# Minibinder variants against a DUF2087 protein

The target was a DUF2087 domain-containing protein from Actinomycetes.

Target sequence: MTDDKDFKAIVRARMRETGQRYTAARADLLAPPDGPVPQTPPPEHDEAYAAAHREHRRVVDRFFDGERLVSIPVKRKVRASILLELVALFEPGRRYSEPEVNHEILGRVHEDYAYLRRELVNYGYLHRDSGIYWLPSWPPLRDAAWGQELPEWEAVWLPGYLAGTERRR

Starting binder sequence: MSDRELIRIALEGDFEARDAALRELVRRYVERYGISASEEELDEAFEYFAFRAFPGNADGYASFPRGVQLVAFENVLKAFFERRRR

Predicted complex (target, then binder):
């Protein structure tokens, strides 16, 4: 695998697009832009978000009876989708006592709220210290051990939700 | 070169190729959404994107379609710039 080949490919693509020499194209790749140039989002961006959202809704519809969770998924990936639905109960920037966390979860879950509270912490969606809980400011780090155990919805939705730029879905 | 190919290079390339691809992705984001960003802010966005959040997420998200990875990139940058405004 030749990583130097990949970098040169990026530079050459810029050369073709701009008509610049290699050195100038490379320098442009490493420099900040001169100013904003209006662009539309790529169409595949909207399609990928919508597809992830549809899959998330499909899983939620299977495991919730309207507003209430009726069973806990056995597969870790599917369980993560349920947990992401519960993340939306919590406000970014707010701190919760354990009774307050339990109260929020009990709005969607009758039994196993303590188990789901622990799973929210285990998945990194909710942080806890000294009896106080909060949504982290940044998405959890996902190393290779999480491979294939994560729903696409986490990747496309959670960063915006934690930053306050995305709503409940 | 497409954003999808830049994502591939960022995931599979060496550090130099990764840095170049990630810097180009940040530059395209700023241009796409008309964000006024100083050189310092662009460097901070790049550092956050390249070294603190993305490499771990890239490893865990490696099996996702490139379109999903692109959306994830964009949403991380959106979160970074929105936080710095307020």
């Amino acid at each position: 695998m030749t990583d130097d080949k990949d970098f040169k490919a990026i530079v050459r693509a810029r050369m073709r697009e701009t008509g610049q020499r290699y050195t100038a194209a490379r320098a442009d790749l490493l420099a900040p832009p001169d100013g904003p140039v209006p662009q539309t989002p790529p169409p595949e961006h909207d399609e990928a978000y919508a597809a992830a959202h549809r899959e998330h809704r499909r899983v939620v519809d299977r495991f919730f009876d309207g507003e209430r969770l009726v069973s806990i998924p056995v597969k870790r990936k599917v369980r993560a989708s349920i947990l992401l639905e519960l993340v939306a109960l919590f406000e970014p920037g707010r701190r919760y006592s354990e009774p307050e966390v339990n109260h929020e979860i009990l709005g969607r879950v009758h039994e196993d709220y303590a188990y789901l509270r622990r799973e929210l912490v285990n998945y990194g969606y909710l942080h806890r210290d000294s009896g106080i809980y909060w949504l982290p400011s940044w998405p959890p780090l996902r190393d290779a051990a999480w491979g294939q155990e994560l729903p696409e919805w986490e990747a496309v939705w959670l960063p915006g939700y934690l930053a306050g730029t995305e709503r409940r879905r | 070169m497409s954003d999808r190919e830049l994502i591939r290079i960022a995931l599979e390339g060496d550090f130099e190729a990764r840095d170049a691809a990630l810097r180009e992705l940040v530059r395209r984001y700023v241009e796409r959404y008309g964000i006024s960003a100083s050189e310092e802010e662009l460097d901070e966005a790049f550092e956050y994107f390249a070294f603190r959040a993305f490499p771990g997420n890239a490893d865990g998200y490696a099996s996702f379609p490139r379109g999903v990875q692109l959306v994830a990139f964009e949403n991380v940058l959106k979160a970074f710039f929105e936080r710095r405004r307020r």

All structures and mutation effects here were computed predictions, not measurements.

## 1. G60R

Binder G60, in helix 3, shared a backbone hydrogen bond with target R142. The predicted affinity with G60R trailed that of the starting design, which remained the running best. The variant could not be placed reliably. A bulky arginine probably kept the two backbones apart.

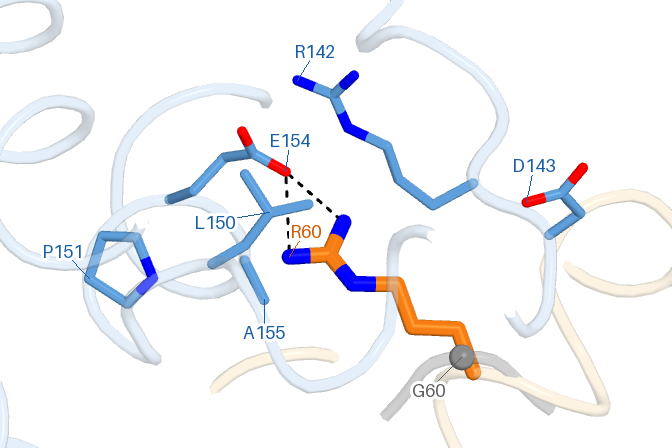
G60R, with the old residue in gray, the new one in orange, and target residues including R142, D143 and L150 in blue. Here and below, any dashes link polar atoms that lie close in one sampled model; the text counts only contacts that most of the models share.

## 2. G56E

Binder G56, also in helix 3, grazed target R142 and D143. As I read the prediction, G56E was a loss for binding, and glycine stayed. No dependable pose emerged. Glutamate may have crowded this target loop or been repelled by D143.

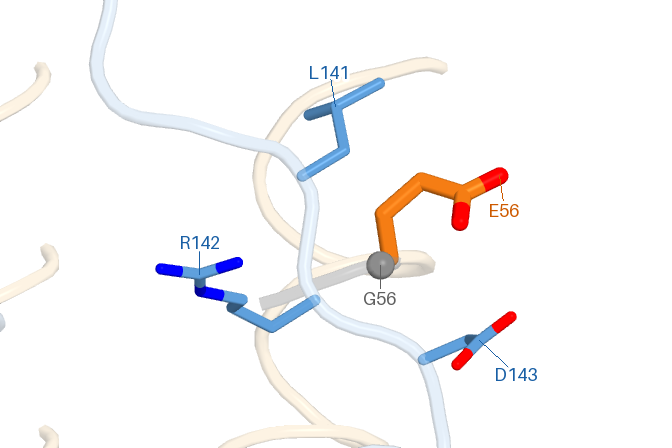
G56E with target L141, R142 and D143.

## 3. K78Q

Binder K78, in helix 4, rested against target T165. Given K78Q, the binder was expected to bind about as well as before, and the mutation was not kept. Glutamine held that contact and added a hydrogen bond to T165, while binder R4 and V76 lost their packing on target E44 and P159, respectively. These changes may have offset each other.

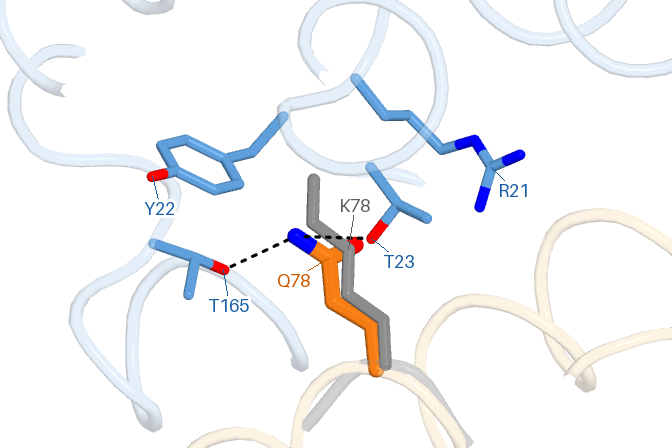
K78Q, with the old binder overlaid on the new pose, beside target R21, Y22, T23 and T165.

## 4. N75I

Binder N75, in helix 4, hydrogen-bonded to the backbone of target V156 and touched P159. N75I left predicted binding roughly flat against the running best and was not adopted. Isoleucine retained only the P159 contact. Either the hydrogen bond contributed little, or nonpolar packing made up for it.

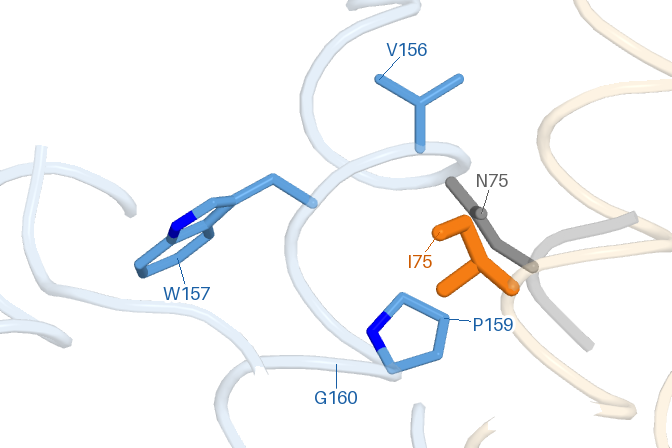
N75I with target V156, W157, P159 and G160.

## 5. A58F

Binder A58, in helix 3, had no consistent target contact. The predicted affinity conferred by A58F exceeded that of the starting design, making this variant the running best. Phenylalanine made no lasting contact either, but the pose shifted. Direct contacts did not explain the gain; the ring may have altered packing within the binder.

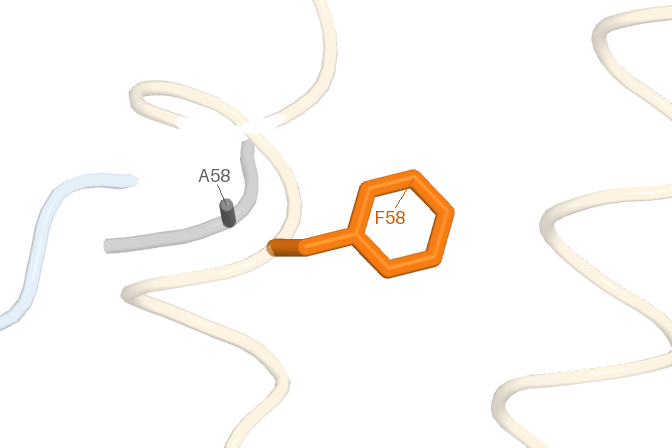
A58F, with no target residue near enough to draw.

## 6. R28E

Binder R28, in helix 2, had no regular partner on the target. I read R28E as a loss for predicted binding, so arginine remained. Glutamate found no partner either. Binder G56 and R83 lost hydrogen bonds to the backbones of target D143 and S137, respectively, and binder V76 came off target P159. The charge reversal seemed to act indirectly.

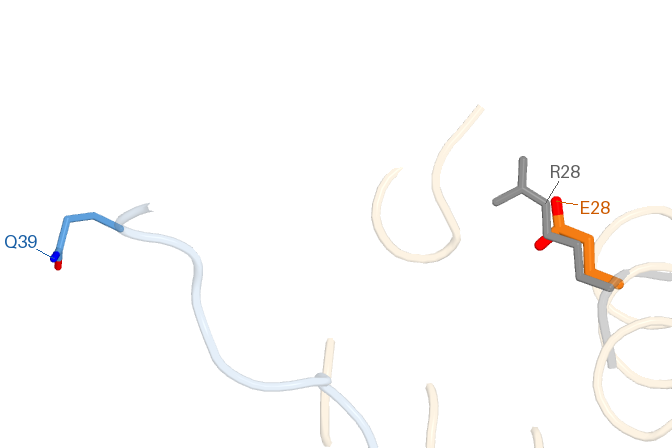
R28E with target Q39.

## 7. F64L

Binder F64, in the loop between helices 3 and 4, nestled against target L150, P151, E152 and A155. With F64L, the binder was expected to bind far worse, and the running best stood. The pose became uncertain. Leucine is also hydrophobic, so this patch probably depended on the ring's size or flat shape.

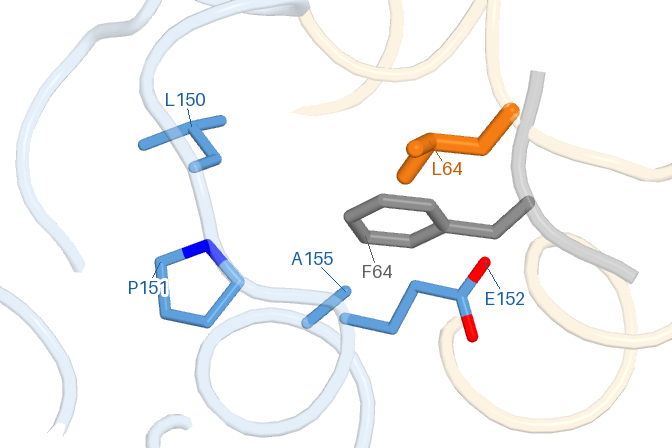
F64L with target L150, P151, E152 and A155.

## 8. R23N

Binder R23, in helix 2, made no persistent target contact. R23N sent modelled binding down from the running best and was dropped. In a shifted pose, asparagine hydrogen-bonded to the backbones of target L29 and A31 and touched P33. Binder M1 also reached target A9 and I10, and binder L6 reached I10. These added contacts may have come with a poorer overall fit.

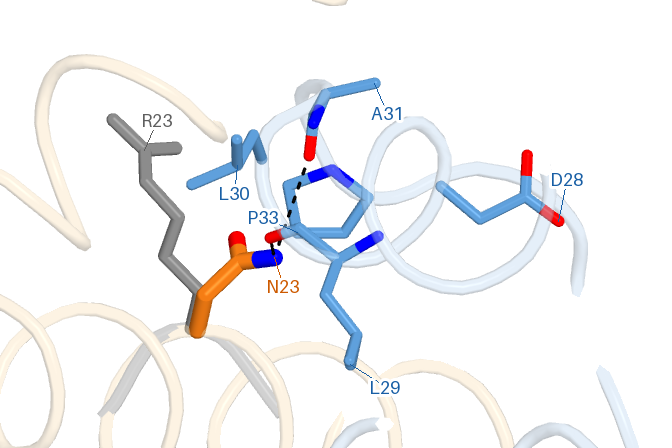
R23N, with the old binder overlaid on the new pose, near target L29, A31 and P33.

## 9. G60R

In the design carrying A58F, binder G60 still made its backbone hydrogen bond with target R142. The computed affinity with G60R fell far below that of the running best, so glycine was retained. Again no trustworthy pose emerged, consistent with there being little room for a large side chain.

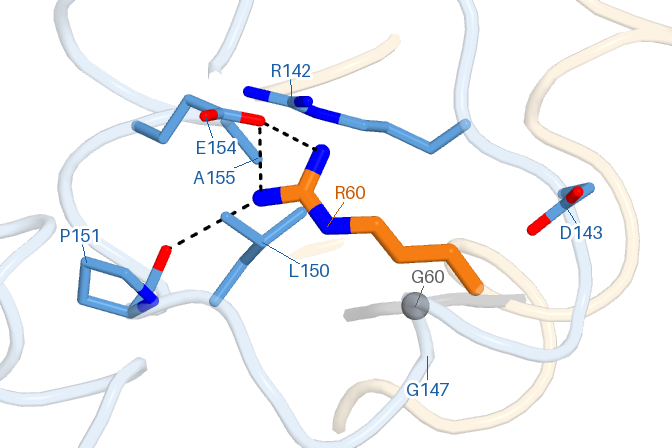
G60R with target residues including R142, D143, G147 and L150.

## 10. Y33L

Binder Y33, in helix 2, had touched target P41 at the start but had no stable contact in the running best. To my eye, Y33L was a large predicted gain for binding, and it was carried forward with A58F.

Leucine also lacked a stable contact, but the pose moved. Binder N57 gained a hydrogen bond to the backbone of target P140, binder G56 lost its backbone bond to target D143, and binder K78 left target T165. The smaller side chain may have helped the binder settle differently against the target loop.

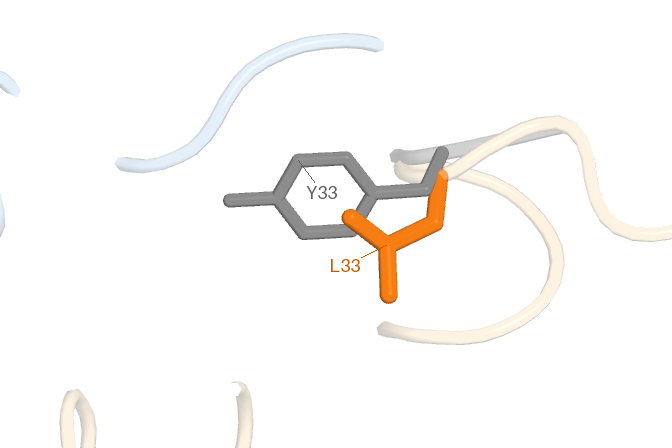
Y33L, with no target residue near enough to draw.

## 11. P65Q

Binder P65, in the loop beside F64, brushed target E152. Given P65Q, the binder was predicted to bind much more weakly, and proline stayed. The complex could not be modelled with confidence. Proline restricts the backbone, so it may have held the neighboring ring in position.

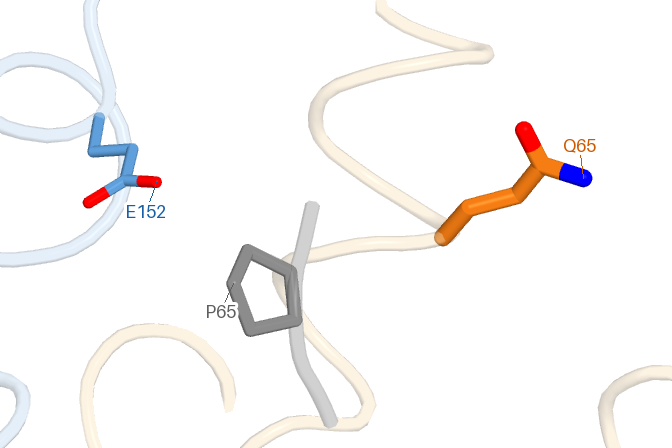
P65Q, with the variant overlaid on the earlier pose, beside target E152.

## 12. F64K

Binder F64 still lay against target L150, P151, E152 and A155. F64K took predicted binding sharply down and was discarded. There was no reliable pose to inspect. Although lysine could in principle pair with E152, both it and leucine lack the broad aromatic face that seemed to suit this patch.

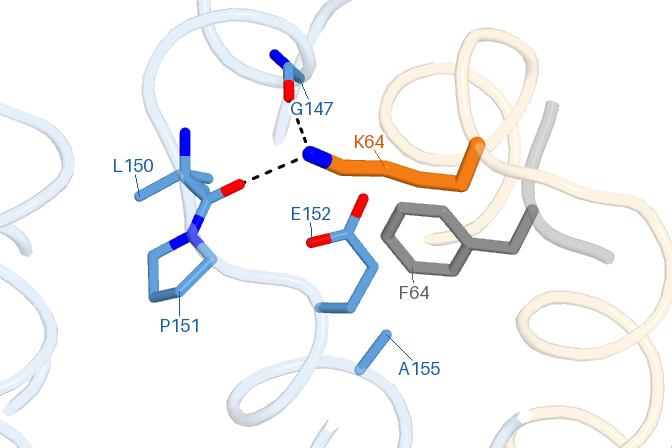
F64K with target G147, L150, P151, E152 and A155.

## 13. E5R

Binder E5, in helix 1, had no sustained target contact. The affinity predicted for E5R lagged far behind that of the running best, which was unchanged. Arginine formed no such contact either. Binder G56 lost the backbone bond it had by then formed with target R142, and binder F80 left target W138. Reversing the charge may have disturbed the binder's own interactions.

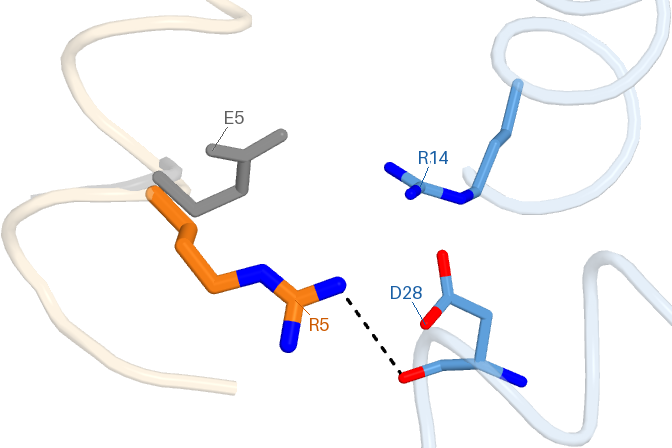
E5R, with the old binder overlaid on the new pose, near target R14 and D28.

## 14. L70K

Binder L70, in helix 4, lightly touched target H45. As I saw it, L70K was a large loss for modelled binding, and leucine was kept. Lysine had no settled contact, and the pose shifted. Binder G56 and N57 lost their hydrogen bonds to the backbones of target R142 and P140, respectively. A charge here possibly disrupted hydrophobic packing that positioned helix 4.

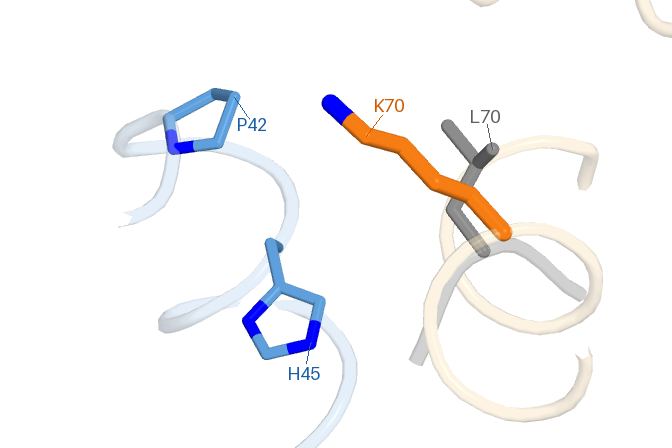
L70K with target P42 and H45.

## 15. E12R

Binder E12, in helix 1, did not consistently reach the target. With E12R, the binder was expected to bind far worse, and the mutation was set aside. Arginine also stayed unengaged, but the pose changed. Binder N57 traded its hydrogen bond to target P140 for packing on L141, binder L70 met target H45, and binder F80 left target W138. As with E5R, the effect appeared indirect.

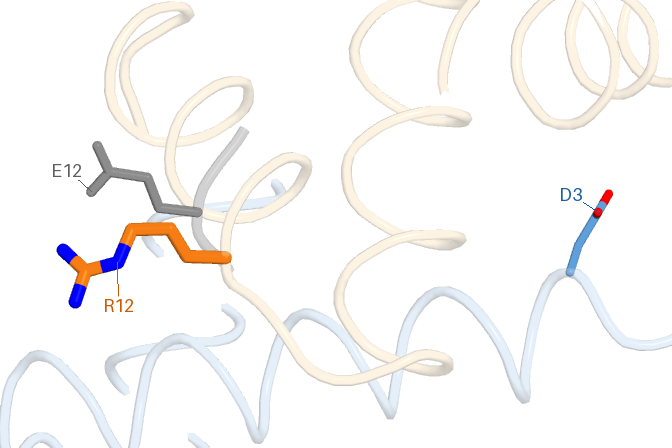
E12R with target D3.

## 16. V71F

Binder V71, in helix 4, sat against target H45, Y49 and V156. V71F put computed binding far below the running best, so valine stayed. Phenylalanine touched the same residues in a shifted pose, and binder N75 gained packing on target P159. The ring was probably too large to fit without displacing the binder.

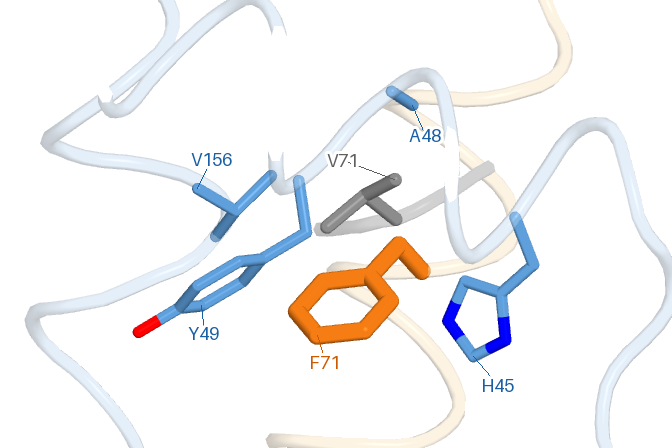
V71F with target H45, A48, Y49 and V156.

## 17. V76H

Binder V76, in helix 4, leaned on target P159. The predicted affinity conferred by V76H exceeded that of the running best, and the mutation joined Y33L/A58F. Histidine kept P159 and also reached target P139, while binder Y61 lost its hydrogen bond to target E154. Aromatic rings often pack well against proline, which may explain the gain.

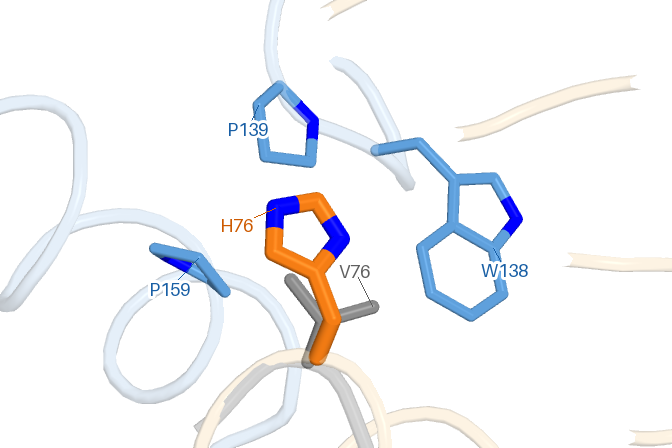
V76H with target W138, P139 and P159.

## 18. Y61I

Binder Y61, in helix 3, packed against target R142, L150 and A155. I took Y61I as a predicted loss for binding, and tyrosine remained. Isoleucine touched only A155. The shorter, branched side chain apparently could not span the surface that the ring had covered.

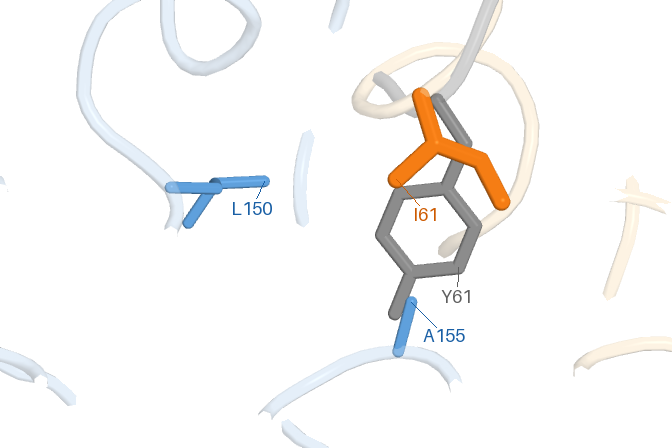
Y61I, with the old binder overlaid on the new pose, beside target L150 and A155.

## The best design and what the predictions favored

The overall best was Y33L/A58F/V76H, which had a confidently modelled interface and was predicted to bind far better than the starting design.

Final binder sequence: MSDRELIRIALEGDFEARDAALRELVRRYVERLGISASEEELDEAFEYFAFRAFPGNFDGYASFPRGVQLVAFENHLKAFFERRRR

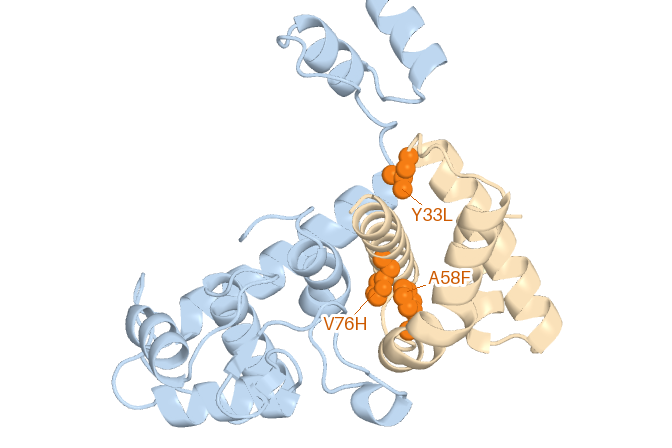
The final complex, with the target in pale blue, the binder in pale orange, and the Y33L/A58F/V76H side chains as orange spheres.

The predictions favored a close backbone approach to target P140–R142, made by binder G56, N57 and G60, with glycine preferred over the large, charged replacements tried. Nearby, they favored aromatic rings at binder 61 and 64 against target L150 and A155, with proline at binder 65.

On helix 4, a compact valine at 71 suited target H45, Y49 and V156, and histidine at 76 spanned target P139 and P159. Binder Y48, F80 and R83 packed against target W138 but were never varied. Binder positions 75 and 78 each tolerated the one substitution tried.

Positions without direct contacts mattered too: the predictions preferred leucine at binder 33 and phenylalanine at 58, probably through their effect on the pose. The binder changes to avoid were crowding the glycines, removing the rings at 61 or 64, glutamine at 65, lysine at 70, a bulky ring at 71, asparagine at 23, and charge reversals at 5, 12 or 28.